# Reading a minibinder's interface with a VOC family protein

The starting design is a 90-residue minibinder that sits across two parts of its target, a VOC family protein from Kordiimonadaceae. It cradles the target's greasy N-terminal helix and pairs its own fourth strand with the edge of a target sheet. Every structure and binding effect here is computed rather than measured.

Target: MNLKIILLALAGLLTTGATQAYGADPMIDSITPVLPVDRIEPSITFFEKIGFKVTTEVPEEDHLGFAIISDGKIDLMYQTRTSIAADTDIEGGSPVLLFVTVPDIDAVAKALGDSFEIVMSRRETFYGATEIGYREPGGHIVTFAEFKAEN

Starting design: GKPITAMQLYNVKMQVIKLLKSISPEERRDVIETADRNGEKVPQKVGEFNLIFQLKLTYNEDGTVKEVILYIFDENGKLLMRSDIFDHLQ

Predicted starting complex, target first:
Amino acid sequence: MNLKIILLALAGLLTTGATQAYGADPMIDSITPVLPVDRIEPSITFFEKIGFKVTTEVPEEDHLGFAIISDGKIDLMYQTRTSIAADTDIEGGSPVLLFVTVPDIDAVAKALGDSFEIVMSRRETFYGATEIGYREPGGHIVTFAEFKAEN
Amino acid sequence: GKPITAMQLYNVKMQVIKLLKSISPEERRDVIETADRNGEKVPQKVGEFNLIFQLKLTYNEDGTVKEVILYIFDENGKLLMRSDIFDHLQ
């Protein structure tokens, strides 16, 4: 068995269309956010400080048009507005808010340092979380939350 | 005629992963190692696109595989995608 023989199956799988139909039982198999930005690389820097690495790159001119970042468990996709326009007629543009649960928020804050805008100062919540909110360089809001251990 | 898009490339990558996972782990390792060792660049038409696929390995200091890198090029050899698929295969 060699790579050529394996990849011949791509002709059969993709000759019927660009997209694979997703299964209906359960109704959803997976979800991965695609975060629209003007430039991906500054957002990569933010997430690399907290253990993400770039696992997929699609070039666009002298920069990235699409990237997947991962910490080995969680994937995020970043895509430039130019690249999104090539994929679809859909206009994406509004920032999103990510709620990100972490085991040690002080380690996160230390790793990020003071290079990124804090939009919600450290707070303790009535539901038992310590929270800090950042604006990542692409304009999206990332709220980190550490919940107290259950006992 | 439009060029292949980023999301189309992502989905082509996911189909390559699915195909590699459809064979035994031992056979998969042999296919990947052979492709890496021989520097194989494999032309394959996918829908309306003529693509070129390549797999490369990187190693940890102890000799175990660190990365399994999938390259996808257009028919002229322009790099379209680079992706480490190691975690998907484990």

Binder residues including L19, V31, V42 and Q44 line the target helix. Binder residues 81 to 84 run along target T55 to V58, while binder T5, A6, M7 and Y10 cover a patch formed by target F66, I68, M77 and D87.

Each candidate alters the parent sequence, the best design so far. Residues belong to the binder unless marked as the target's.

## The helix cradle and the sheet edge

Q: True or false: L20G would cost the binder some of its predicted binding.

A: False; binding is retained in the model. Glycine gives up contact with target I6, but L19 picks it up, which may compensate. The parent sequence stays.

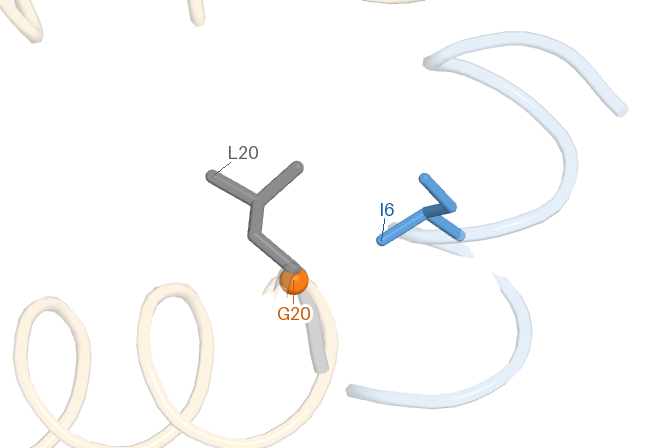
L20G is shown by target I6, with the old side chain gray, the new orange and the target blue. These views use one predicted model apiece and draw its polar contacts as dashes; the text counts only contacts that most of the models share.

Q: Is E27M/E40W/M81R predicted to strengthen or weaken binding?

A: Predicted to weaken it greatly, leaving no reliable pose. Of the original residues, only M81 has substantial contacts, with target T56 and V58. A charge there is a plausible culprit, though the substitutions are not separated.

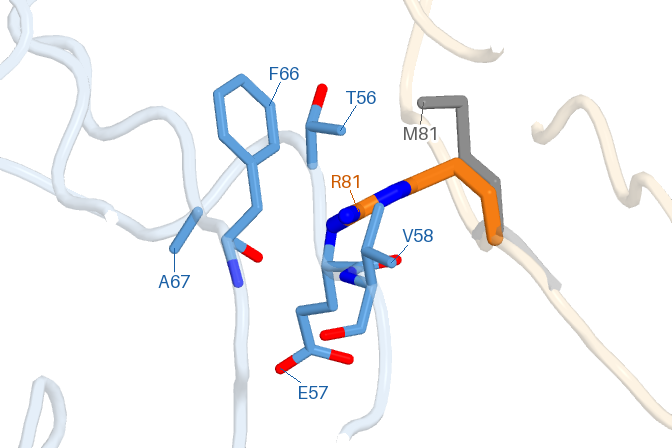
M81R is laid onto the parent's pose near target T56, V58 and F66.

Q: Does the S83L variant hold the target more tightly?

A: Seemingly not; its predicted grip loosens drastically, and its placement becomes uncertain. Serine hydrogen-bonds to target T56 and the backbone of target T55. Leucine's side chain can do neither and may crowd the paired strands.

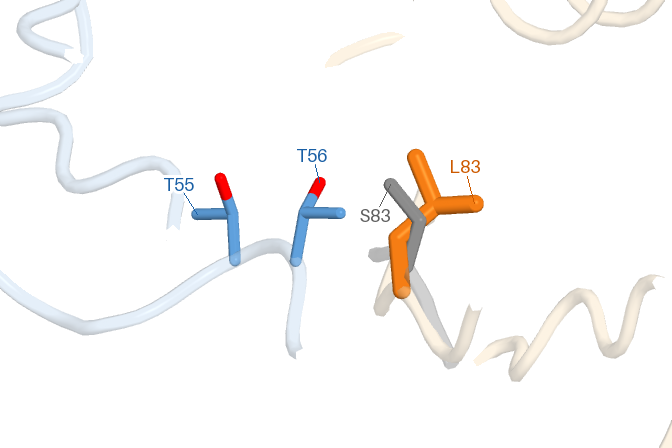
S83L appears beside target T55 and T56.

Q: Is T5K/M81R/S83Y harmful or helpful to the complex?

A: Very harmful in the prediction, with no dependable binding arrangement. It replaces the partners of target D87, T55, T56 and V58 all at once, so blame cannot be divided.

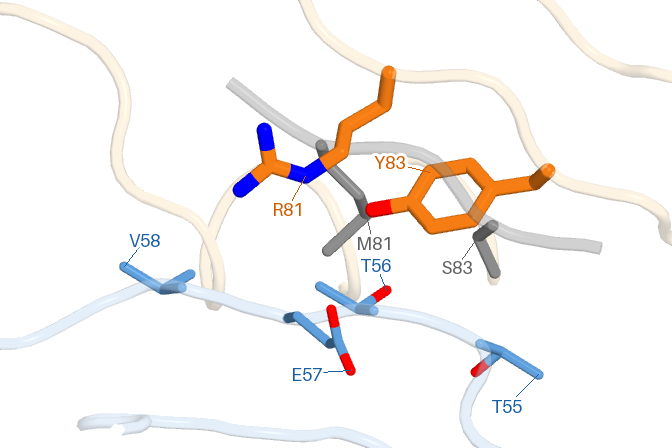
M81R and S83Y face target T55 to V58.

Q: True or false: L9Y would cost some binding.

A: True, predicted binding drops. Tyrosine rests against target V58, which leucine only grazes, but T5 and M7 lose their hydrogen bonds to target D87. The larger ring may nudge the binder's first helix aside.

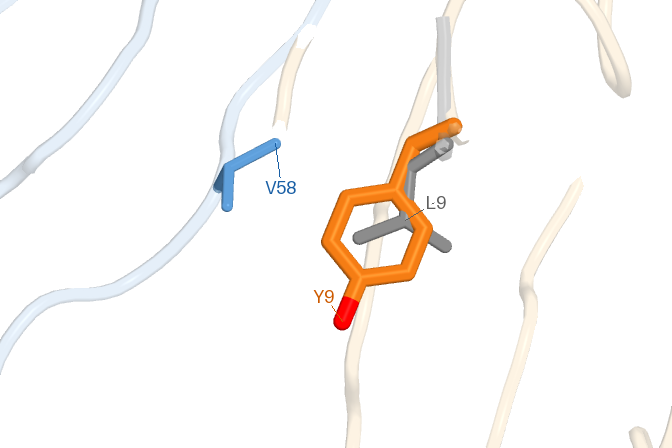
L9Y is drawn with target V58.

Q: Is M81H predicted to strengthen or weaken binding?

A: Predicted to weaken it sharply, with no trustworthy pose. Flexible, nonpolar methionine lies against target T56 and V58, a surface that probably suits a rigid, polar ring poorly.

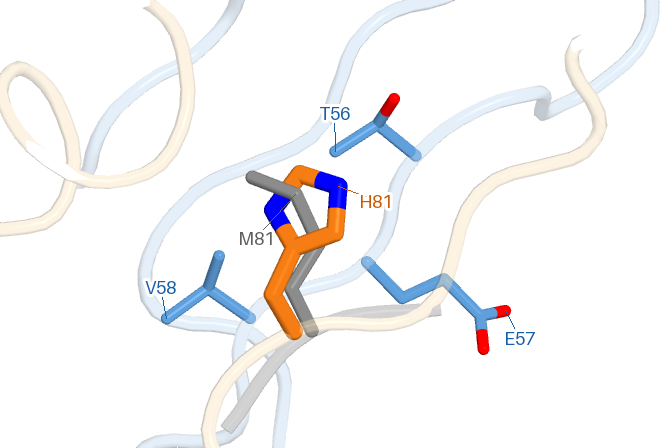
M81H sits by target T56, E57 and V58.

## Around the target helix and the F66 patch

Q: Does K18R/V42I/Q44W hold the target more tightly?

A: Seemingly yes, by prediction, and it becomes the parent sequence. I42 keeps valine's contact with target L3, W44 keeps glutamine's with target L7 and L10, and position 18 still lacks a steady partner. Larger hydrophobic side chains may suit this leucine-rich helix, but several contacts disappear, so the cause is unclear.

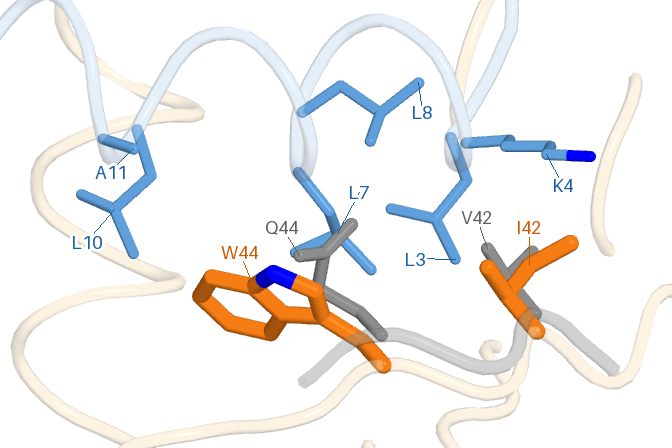
Q44W and V42I are shown along target L3, L7 and L10.

Q: Is M7N harmful or helpful to the complex?

A: Neither; it is computed to be roughly neutral and is not kept. Asparagine loses methionine's contact with target F66 but preserves the packing and backbone hydrogen bond with target D87.

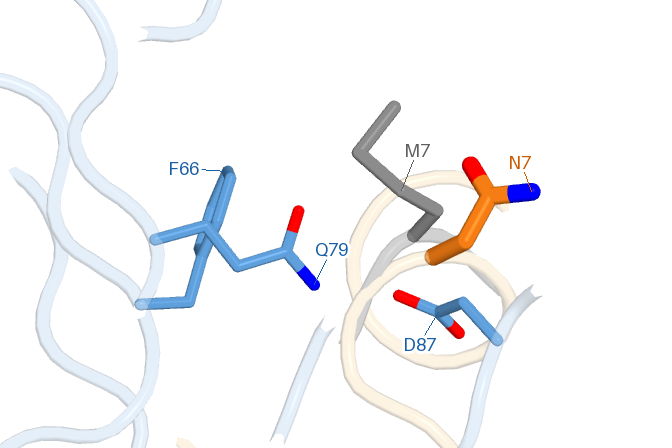
M7N appears with target F66, Q79 and D87.

Q: True or false: M7F/V16W/M81W would cost some binding.

A: True, much predicted binding is lost, and no convincing pose emerges. In the parent, M7 touches target F66 and D87, M81 touches target T56 and V58, and V16 has no steady partner. Any of the new aromatic rings might be too bulky.

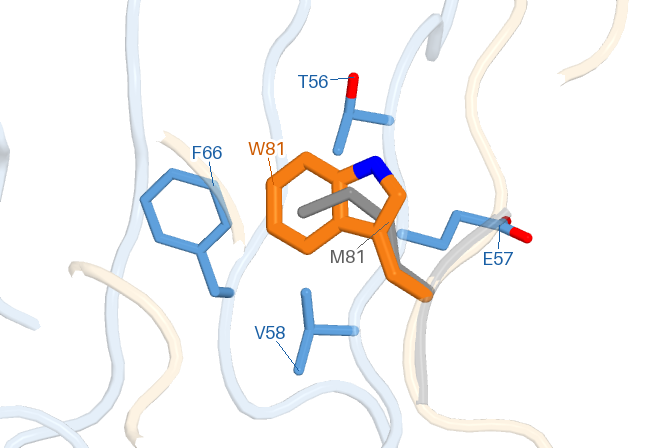
M81W is laid onto the parent's pose near target T56, V58 and F66.

## The fourth strand and the first helix

Q: Is S22Y/L80V/D84E predicted to strengthen or weaken binding?

A: Predicted to strengthen it, and all three substitutions carry forward. Y22 reaches target L10 and L13, where serine has no lasting contact. E84 keeps the backbone bond to target T55 and adds a salt bridge to target K53, probably through its greater length. Position 80 stays peripheral. Both new contacts could contribute.

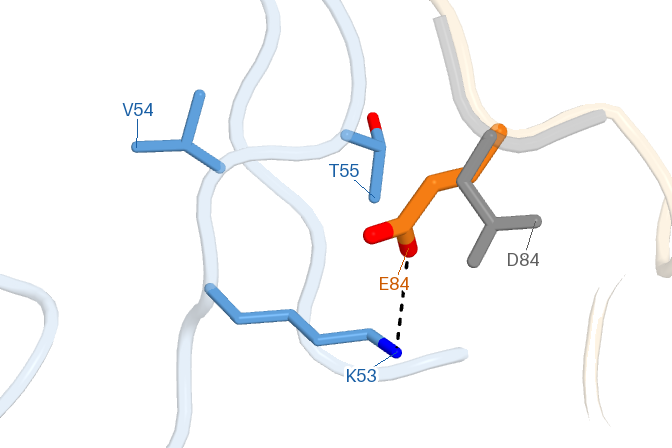
D84E is shown with target K53, V54 and T55.

Q: Does Y10K/I42E/R82V hold the target more tightly?

A: Seemingly not; its modelled grip loosens. K10 lacks tyrosine's contact with target I68, and E84 loses its salt bridge. E42 still meets target L3 and K4, and V82 keeps the backbone bond to target E57. Placing charges against hydrophobic surfaces may be part of the cost.

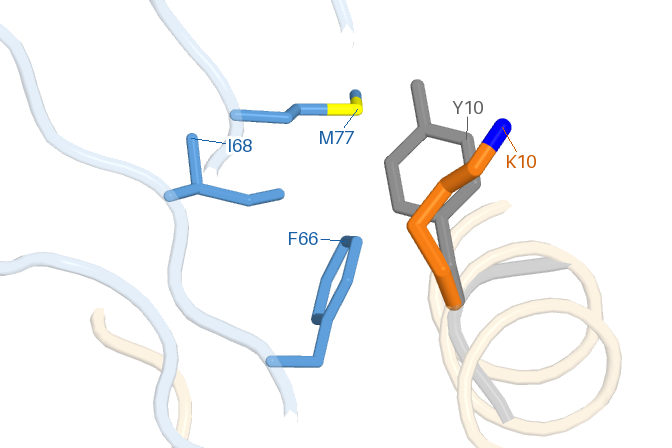
Y10K faces target F66, I68 and M77.

Q: Is R82H harmful or helpful to the complex?

A: Predicted to be very harmful. Histidine keeps the backbone pairing with target E57 and even adds a hydrogen bond to it, while E84's salt bridge disappears. Losing a positive charge near that target glutamate may matter, but the contacts do not explain so large a drop.

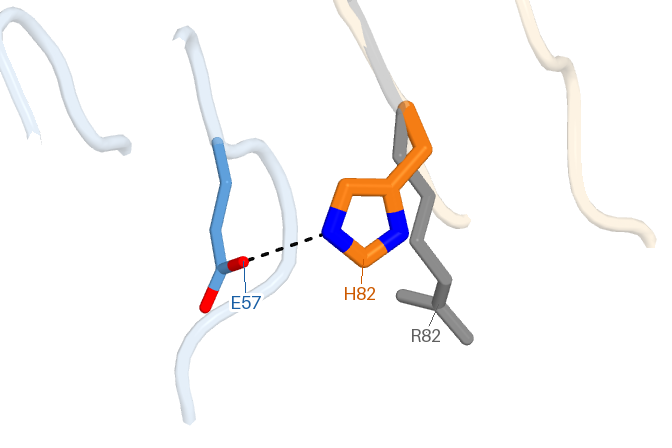
R82H is drawn beside target E57.

## The cradle lining and the interface rim

Q: True or false: T5I/L19Y/E27Q would cost some binding.

A: True, predicted binding falls. L19 nestles among target L7, L10, A11 and L14, whereas tyrosine finds no stable contact. I5 loses threonine's hydrogen bond to target D87, and position 27 is marginal either way. Either loss could matter.

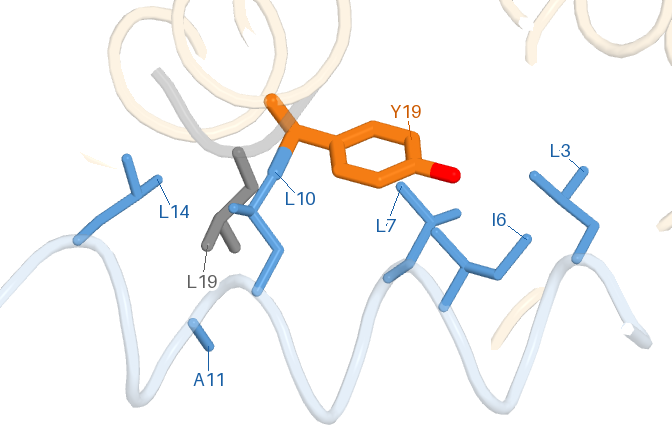
L19Y appears with target L7, L10, A11 and L14.

Q: Is V31I/I42D/R82Y predicted to strengthen or weaken binding?

A: Predicted to weaken it. Positions 31 and 42 both let go of target L3, with I31 reaching target M1 and D42 hydrogen-bonding to target N2. Y82 keeps its backbone pairing, but E84's salt bridge goes. Poorer hydrophobic cover of target L3 is one possible cause.

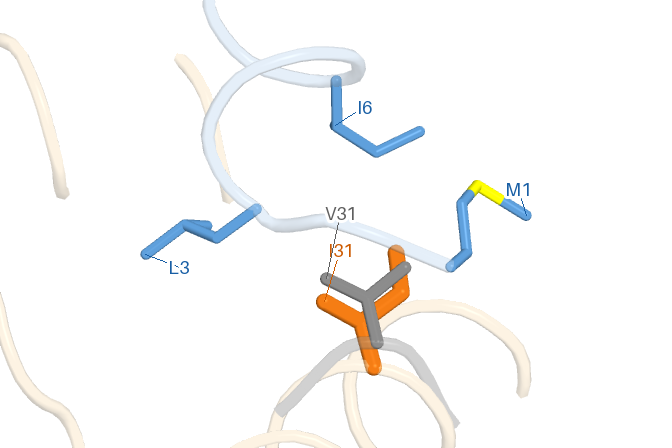
V31I sits near target M1, L3 and I6.

Q: Does L79F hold the target more tightly?

A: Seemingly not; its predicted grip stays similar, and the parent sequence stands. Phenylalanine leans on target P59, which leucine only brushes, while Y22 loses touch with target L13.

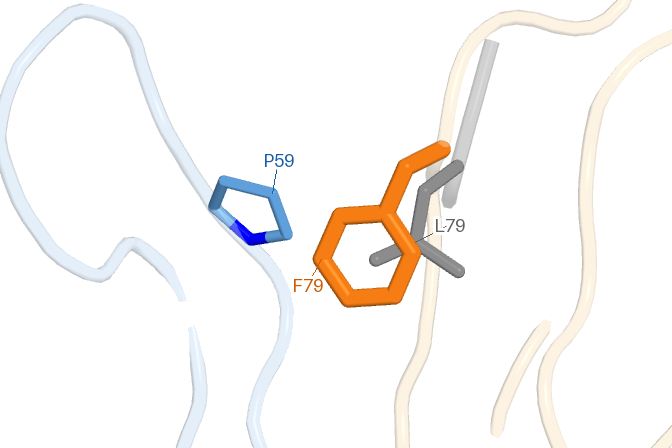
L79F is shown with target P59.

Q: Is T5N/M7Y/V31A harmful or helpful to the complex?

A: Neither; it is roughly neutral in the model and is not adopted. Y7 gains a hydrogen bond to target Q79, N5 loses threonine's to target D87, and A31 trades target I6 for target M1. E84's salt bridge also goes, so it appears dispensable here.

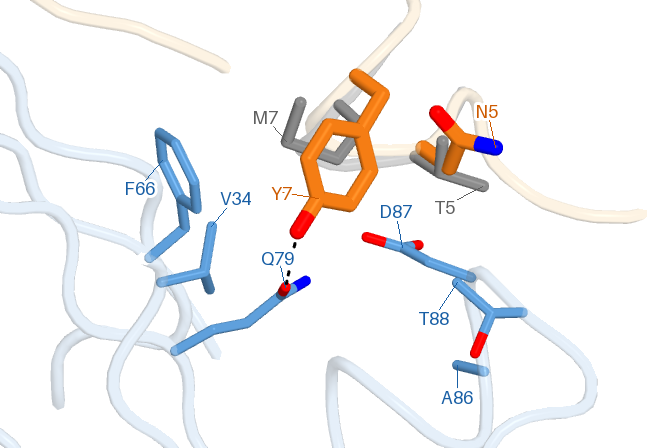
M7Y and T5N appear near target F66, Q79 and D87.

Q: True or false: Q8K would cost some binding.

A: False; it gains predicted binding and joins the parent sequence. Both side chains only skim target D87, though lysine may feel a longer-range attraction to that acid. Elsewhere P43, W44 and F53 gain contacts with target K4, A11 and L7, respectively, while Y10 leaves target F66. No local contact explains the gain.

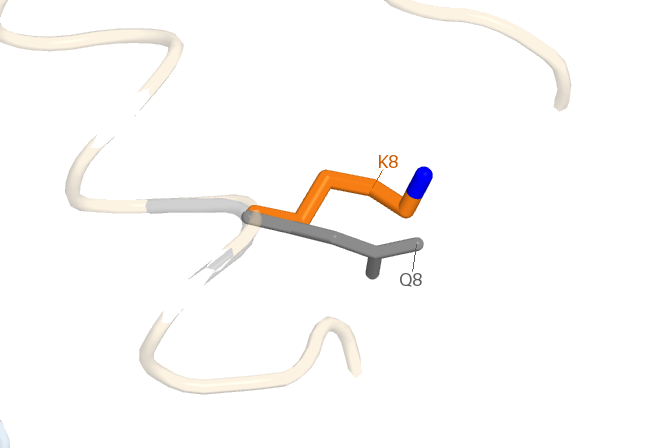
Q8K is shown with no target residue close enough to draw.

Q: Is K8R/P43R/M81A predicted to strengthen or weaken binding?

A: Predicted to weaken it. Neither arginine finds a steady partner, proline's contact with target K4 vanishes, and alanine lacks methionine's packing against target T56 and V58. The short side chain is a likely contributor, though it is not tested alone.

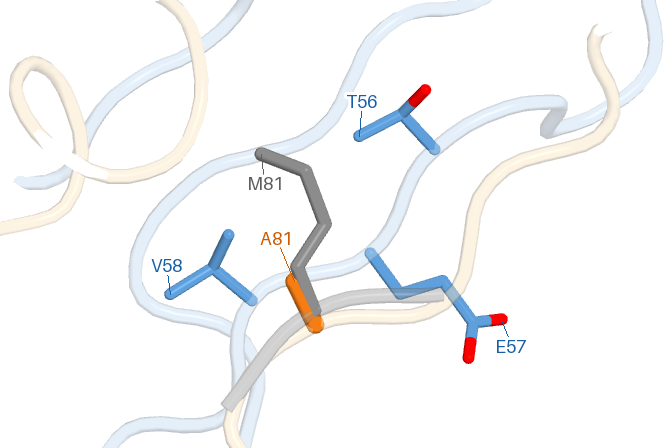
M81A lies by target T56, E57 and V58.

## The whole interface

The best design is the Q8K candidate, carrying Q8K/K18R/S22Y/V42I/Q44W/L80V/D84E in all. It is predicted to bind far better than the start, with a confidently modelled interface.

Final design: GKPITAMKLYNVKMQVIRLLKYISPEERRDVIETADRNGEKIPWKVGEFNLIFQLKLTYNEDGTVKEVILYIFDENGKLVMRSEIFDHLQ

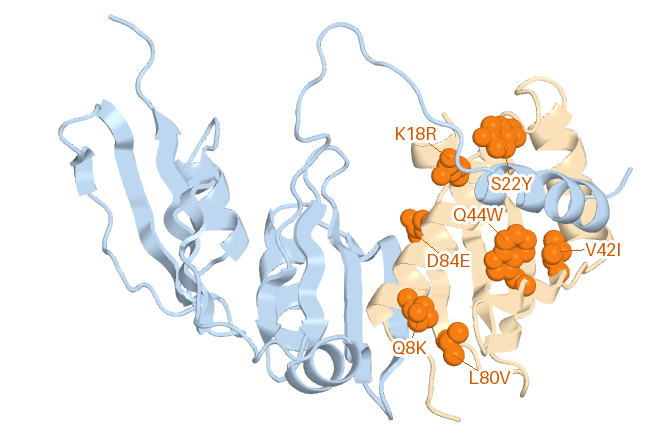
The final complex shows the target pale blue, the binder pale orange and the changed side chains as orange spheres.

Along the target's sheet edge, the predictions favor flexible, nonpolar methionine at binder position 81, arginine at 82 and small, hydrogen-bonding serine at 83. A lone substitution at each is very costly. Glutamate at 84 reaches target K53, though its benefit is never isolated.

Around the target helix, they favor hydrophobic cover from L19, V31 and I42, alongside aromatic Y22 and W44, all judged only in combinations. At the patch around target F66 and D87, they favor lysine at 8, leucine over tyrosine at 9 and probably tyrosine at 10. Positions 7, 20 and 79 tolerate some change.

The predictions argue against rings or charges at 81, bulk at 83 and histidine at 82, and less firmly against acids at 42, lysine at 10 and tyrosine at 19.